A tyrosine on a β-strand stands out in this site on a DUF4440 domain-containing protein from Bacillales. It shares the surface with an arginine, several valines and a scattering of polar side chains. The binder was a nanobody (VHH), and its residues are numbered sequentially along the chain, not by an antibody scheme. All structures and changes in binding described here were computed, not measured.

Target sequence: MAMNRRLVTDADFQEAMDRQSKVRVFQDDHIVDSGVVITRFTDSFIVTQAGVSDVTYHSRSSCEFFEMKKR

Starting nanobody, the first reference for comparison: QVQLVESGGGLVQPGGSLRLSCAASGFDYEIFEVPLLGWFRQAPGQGLEAVAAINVFTGIPYYADSVKGRFTISRDNSKNTLYLQMNSLRAEDTAVYYCAALAVYRDDYSRRYYYWGQGTLVTVSS

In silico complex, binder last:
């Protein structure tokens, strides 16, 4: 996705959480999750939720996170 | 030992209301974190359906489309109790309702477990 902002720093992730931004998650150049909202982060992982019961822990060091454009 | 105990089920007429409660106990929060608390239901002859959940980290509730605007999930943190307020009940809401919690080991996030209550029956009938 051209022009989507990559989330890297704690500030990036906190801003995405505050805005409830939709995020796309890559691992090994594959999309592993898309249209999810970040709900927690630490130095080691980023937690996302999609739908009612889909909560996923992603490795921060092995995954890449991109904020999706709303419009 | 982890326990989830539902209560508040019963027989109600269409258009009526019920409030379900789930008392949670026995979690060792030094070992686990619990990112999700929710309600699932199973109608006769059907699979489990996720009805409503709260993300524990954000406090944001999520609802299945079939119950939006009619059901409200809430949590009393001081009592470790989860609630489901069910308004404008319909015959298709008839099911056994289960309280559920997702627990994740703090030292290994790939180790995750769902804990379930025994269920409480809700019957919506004329």
């Amino acid at each position: 996705m051209a022009m989507n902002r990559r989330l890297v720093t704690d500030a990036d992730f906190q801003e995405a959480m505050d805005r409830q931004s939709k995020v796309r998650v890559f691992q090994d150049d594959h999309i592993v999750d898309s249209g999810v909202v970040i709900t927690r982060f630490t130095d080691s992982f980023i937690v996302t939720q999609a739908g009612v019961s889909d909560v996923t822990y992603h490795s921060r060091s092995s995954c890449e996170f991109f904020e999706m454009k709303k419009r | 030992q982890v326990q989830l105990v539902e209560s508040g089920g019963g027989l109600v007429q269409p258009g009526g209301s019920l409030r379900l409660s789930c008392a949670a106990s026995g979690f060792d929060y030094e070992i686990f974190e619990v990112p999700l608390l929710g309600w699932f239901r199973q109608a006769p002859g059907q699979g489990l359906e996720a009805v409503a959940a709260i993300n524990v980290f954000t406090g944001i509730p999520y609802y299945a489309d079939s119950v939006k605007g009619r059901f409200t999930i809430s949590r009393d943190n001081s009592k470790n109790t989860l609630y489901l307020q069910m308004n404008s009940l319909r015959a298709e809401d008839t099911a056994v309702y289960y309280c559920a919690a997702l627990a994740v080991y703090r030292d290994d996030y790939s180790r995750r477990y769902y804990y379930w209550g025994q269920g409480t029956l809700v019957t919506v009938s004329s």

## Candidate 1: position 36

With L36→Q in CDR1, predicted affinity fell. The leucine had rested against target S53 and V55. Glutamine kept those contacts and added a hydrogen bond to the backbone of target V52, which apparently did not repay the cost of putting a polar amide against a valine.

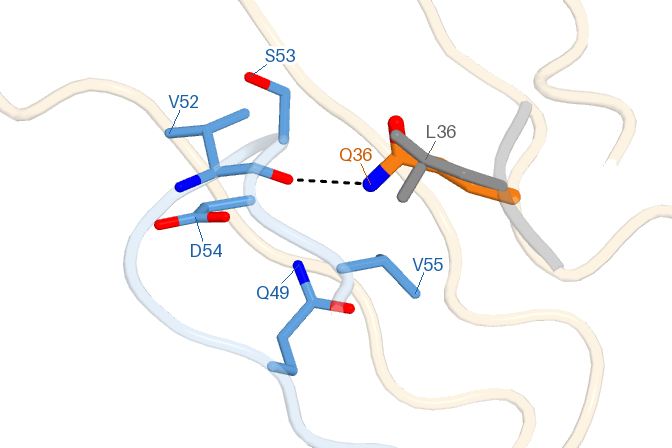
L36→Q near target V52, S53 and V55, with the old side chain in gray, the new one in orange and target residues in blue. Only one of the repeated predictions is pictured each time, with dashes for its possible hydrogen bonds; the description keeps to bonds found in a majority of the models.

## Candidate 2: position 55

N55→L in CDR2 made the nanobody far less likely to bind, by the model. The asparagine had hydrogen-bonded to target T39 and Q49, which a leucine side chain cannot do. The complex could not be modelled reliably, so blaming the loss of those bonds is an inference.

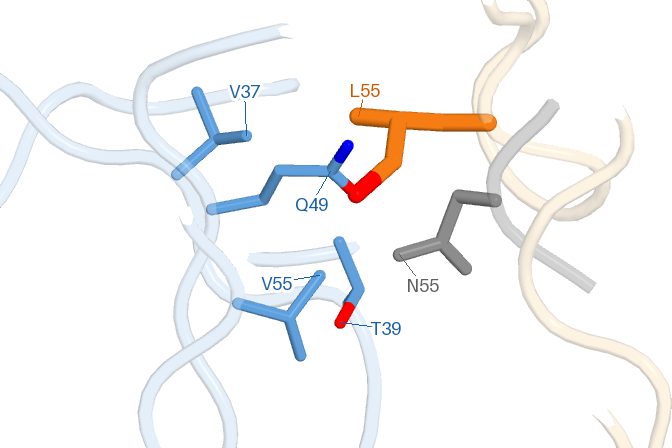
N55→L beside target V37, T39, Q49 and V55.

## Candidate 3: positions 57 and 62

F57→Y/Y62→D, both in CDR2, sent predicted affinity sharply down. In the reference, binder F57 lay against target T39, R40 and V47, while binder Y62 covered target Q49, G51 and V52. No dependable arrangement emerged for the candidate. Burying either the new hydroxyl or the new charge could have been costly, but their effects could not be separated.

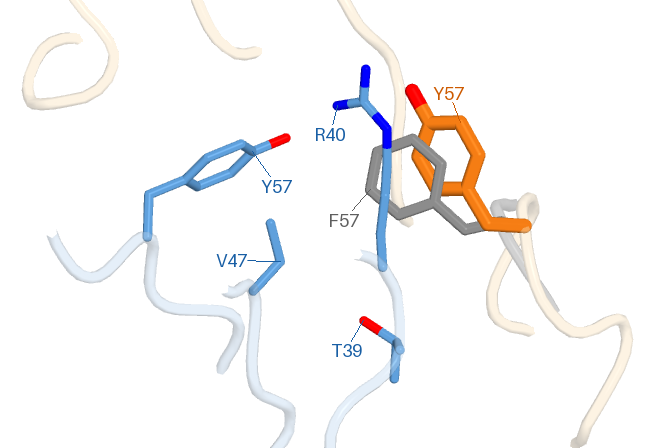
F57→Y among target T39, R40, V47 and Y57.

## Candidate 4: position 53

The CDR2 substitution A53→W lowered predicted affinity. Alanine had touched target V52, and tryptophan reached target S53 as well. Target D54 gained a contact with binder L36 and a salt bridge with binder R112, but binder P35, F57 and L102 parted from target Y57, V47 and V55, respectively. The rigid indole probably shifted how the nanobody sat on the strands.

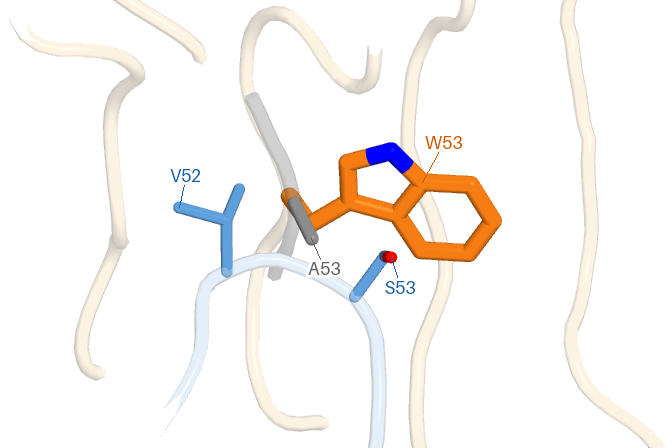
A53→W next to target V52 and S53.

## Candidate 5: positions 58 and 62

With T58→V/Y62→Q in CDR2, predicted affinity rose, and this candidate became the reference. Valine kept the threonine's contact with target T39 and also reached target M17, on a helix. Glutamine only grazed target Q49, G51 and V52, where the tyrosine had lain. A methyl in place of a hydroxyl plausibly suited the methionine, although neither substitution was tested alone.

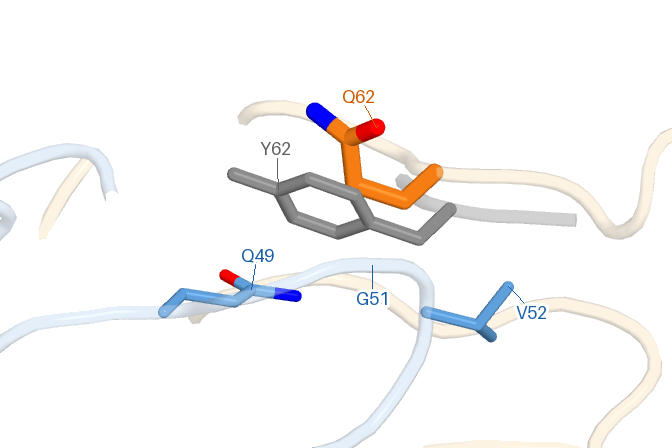
Y62→Q alongside target Q49, G51 and V52.

## Candidate 6: position 60

I60→H in CDR2 left the nanobody less likely to bind, by the model. Isoleucine had leaned on target Q20, whereas histidine found no lasting partner. Binder V58 also lost target M17, and although binder R106 moved away from the similarly charged target R40, the lost packing seems to have mattered more.

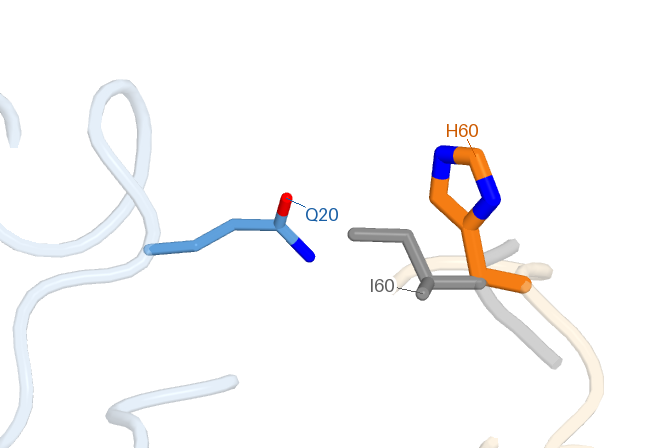
I60→H near target Q20.

## Candidate 7: position 114

After Y114→S in CDR3, predicted affinity was about the same, and the reference stood. The tyrosine had made a hydrogen bond to the backbone of target S53, while serine had no consistent contact. That bond therefore appeared to contribute little.

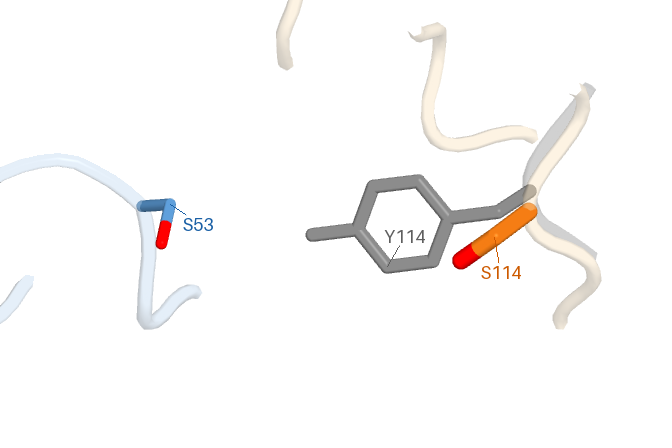
Y114→S near target S53.

## Candidate 8: positions 53 and 62

A53→M/Q62→L made no appreciable difference to predicted affinity and was not kept. Methionine added target S53 to the alanine's contact with target V52, and leucine settled against target Q49 and V52, which glutamine had only brushed. Binder V58 and L102, however, lost target M17 and V55, respectively, so gains and losses may have cancelled.

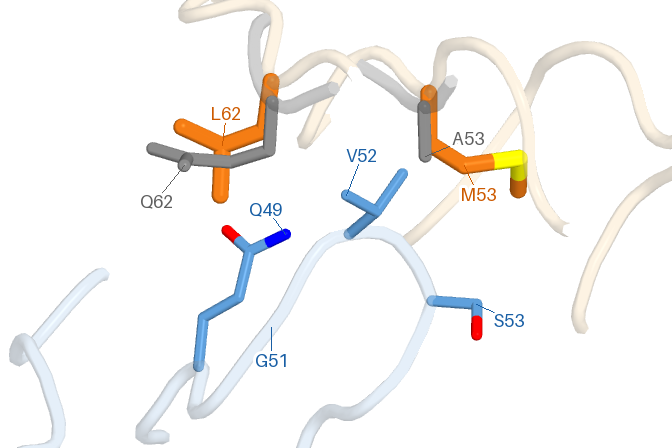
A53→M/Q62→L around target Q49, G51, V52 and S53.

## Candidate 9: position 36

L36→W brought a fall in predicted affinity. Tryptophan retained the leucine's contacts with target S53 and V55 and hydrogen-bonded to that serine's backbone, but binder framework residue F40 lost its contact with the serine. The large ring may have crowded its neighbor. As with glutamine here, an extra hydrogen bond was not enough.

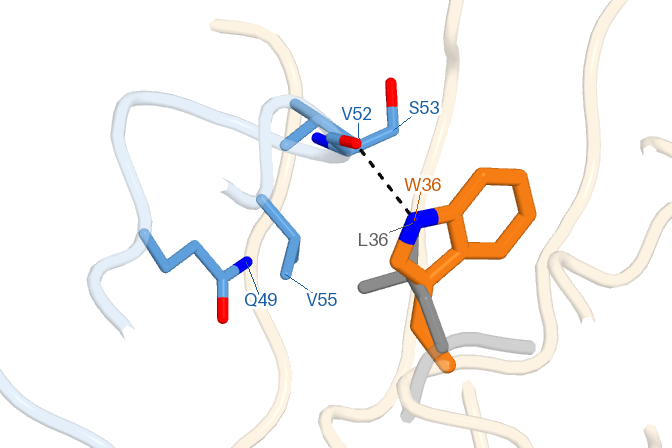
L36→W beside target Q49, V52, S53 and V55.

## Candidate 10: position 114

Y114→W made the nanobody more likely to bind, by the model, and was carried forward. The tyrosine's hydrogen bond to the backbone of target S53 gave way to a glancing contact with the same residue. These contacts did not explain the gain.

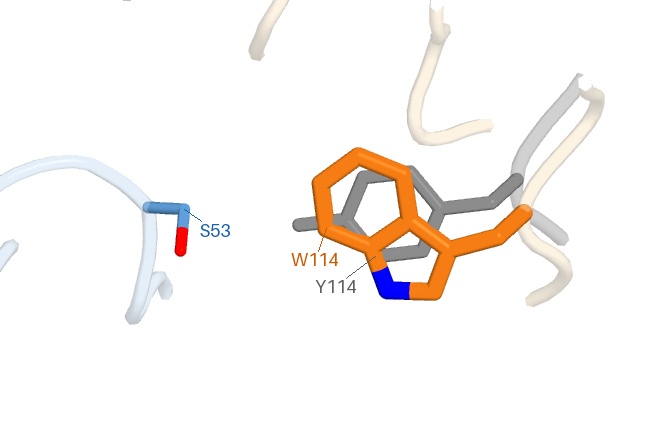
Y114→W near target S53.

## Candidate 11: position 56

The CDR2 substitution V56→T raised predicted affinity and joined the reference. Neither side chain was in regular contact with the target. Threonine is close to valine in shape but more polar, so an effect on the loop's solvation or conformation is possible, though the contacts offered no evidence for it.

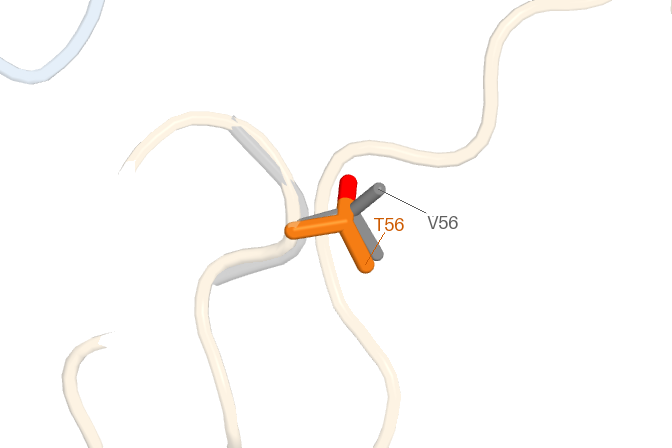
V56→T, with no target residue close enough to be drawn.

## Candidate 12: position 102

With L102→W in CDR3, predicted affinity dropped. Leucine had sat on target V55, and tryptophan spanned both target V55 and Y57. Meanwhile, that valine lost its contact with binder P35 and its backbone hydrogen bond with binder R112, suggesting that the ring took up room its neighbors had been using.

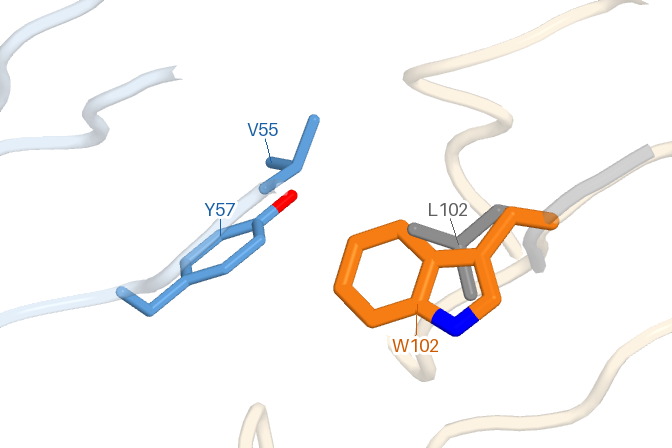
L102→W beside target V55 and Y57.

## Candidate 13: position 57

F57→Q gave a candidate less likely to bind, by the model. In this reference the phenylalanine lay against target R40, V47 and Y57. Glutamine still touched the arginine and formed a hydrogen bond to the tyrosine, but no longer reached the valine. A broad nonpolar ring probably fitted this patch better than an amide.

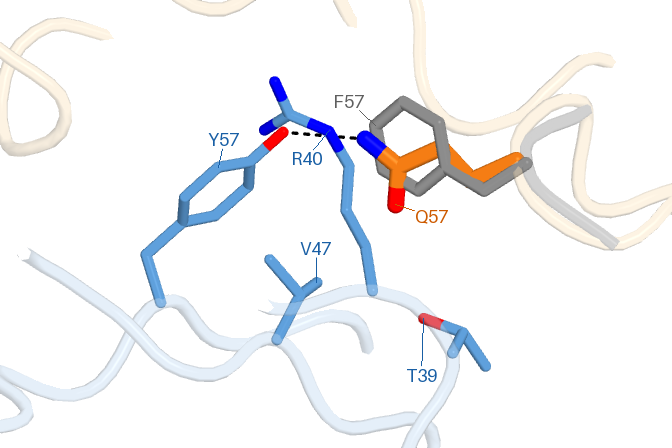
F57→Q among target T39, R40, V47 and Y57.

## Candidate 14: positions 33 and 35

After E33→D/P35→Y in CDR1, predicted affinity fell steeply. The shorter aspartate kept the salt bridge to target R40 but lost the glutamate's hydrogen bond and packing with target Y57. The proline had touched target V55 and Y57; its replacement lay against target R40, V47 and V55 and hydrogen-bonded to target T39.

Among other shifts, binder Y109 and R112 gained contacts, while binder F57 lost target V47. Separating both CDR1 positions from target Y57 may have been the main cost, but neither substitution could be singled out.

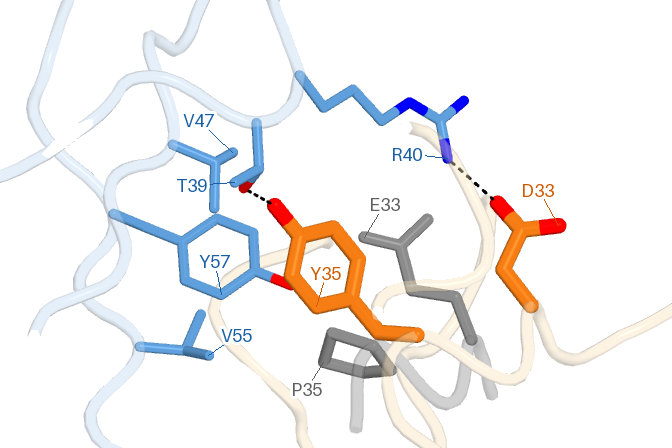
E33→D/P35→Y with target T39, R40, V47, V55 and Y57.

## Candidate 15: position 112

R112→Q in CDR3 left predicted affinity essentially unchanged, so arginine stayed. Its hydrogen bond to the backbone of target V55 was replaced by a faint contact with target Y57, and binder F57 picked up target T39. The bond was presumably either minor or compensated.

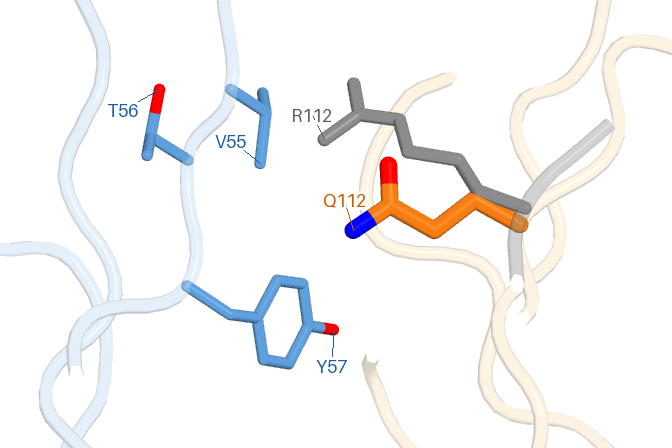
R112→Q alongside target V55, T56 and Y57.

## Candidate 16: position 109

With Y109→Q in CDR3, the nanobody was about as likely to bind, by the model, and the reference was retained. Glutamine met target F45 and Y57 as the tyrosine had, while binder F57 and W114 closed against target T39 and S53, respectively. An aromatic ring did not seem necessary here.

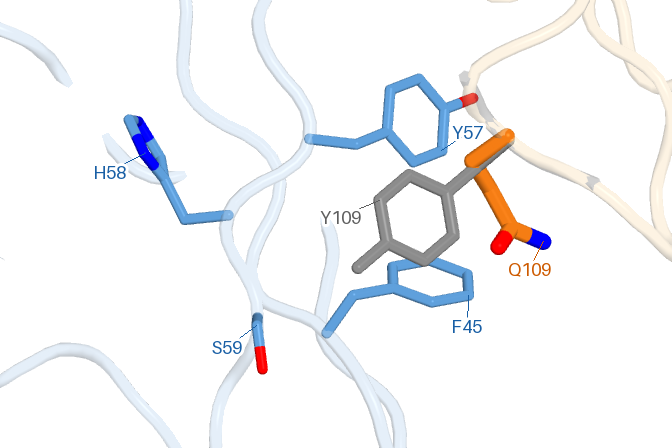
Y109→Q near target F45, Y57, H58 and S59.

## Candidate 17: position 62

Q62→N held predicted affinity roughly level and was not adopted. Both amides only skimmed target Q49, G51 and V52, and binder F57 gained a contact with target T39. With so little resting on the side chain, shortening it probably mattered little.

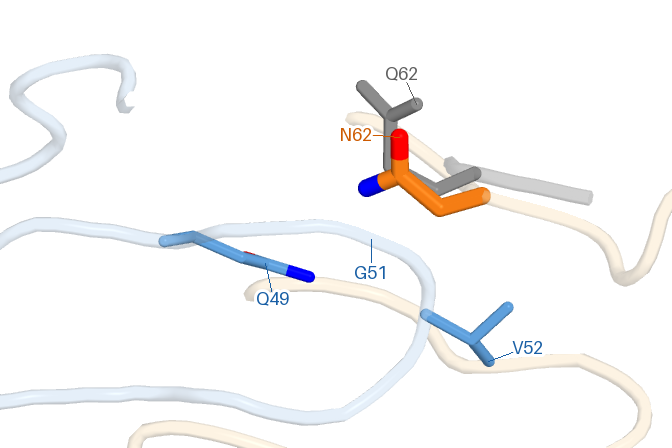
Q62→N alongside target Q49, G51 and V52.

## The overall best and what the target favors

Candidate 11 ranked highest. It carried V56→T/T58→V/Y62→Q/Y114→W, its interface was modelled with confidence, and its predicted affinity was far above that of the start.

Final sequence: QVQLVESGGGLVQPGGSLRLSCAASGFDYEIFEVPLLGWFRQAPGQGLEAVAAINTFVGIPQYADSVKGRFTISRDNSKNTLYLQMNSLRAEDTAVYYCAALAVYRDDYSRRYWYWGQGTLVTVSS

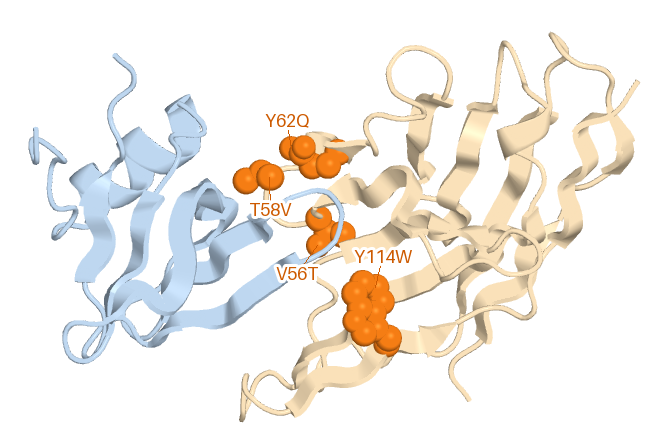
The whole final complex, with the target in pale blue, the binder in pale orange and side chains that differ from the start as orange spheres.

The predictions favored a binder that meets target R40 and Y57 with a glutamate at position 33 and a compact proline at 35, although these were only changed together. They also favored an asparagine at binder position 55 for hydrogen bonds to target T39 and Q49. Around these polar contacts, the preference was for nonpolar side chains of fitting size: binder L36 and L102 on target V55, binder F57 on target V47 and its neighbors, and binder I60 on target Q20.

Toward the edges, the model preferred binder V58, reaching target M17, in combination with Q62. It also preferred binder T56 and W114, for reasons the contacts did not reveal. Binder positions 109 and 112 each tolerated glutamine, and 62 tolerated asparagine.

The predictions argued against tryptophan at binder positions 36, 53 and 102, against glutamine at 36 or 57 and histidine at 60, and most strongly against N55→L, F57→Y/Y62→D and E33→D/P35→Y. On this surface, they generally favored preserving the existing fit along the strands over adding bulk or another hydrogen bond.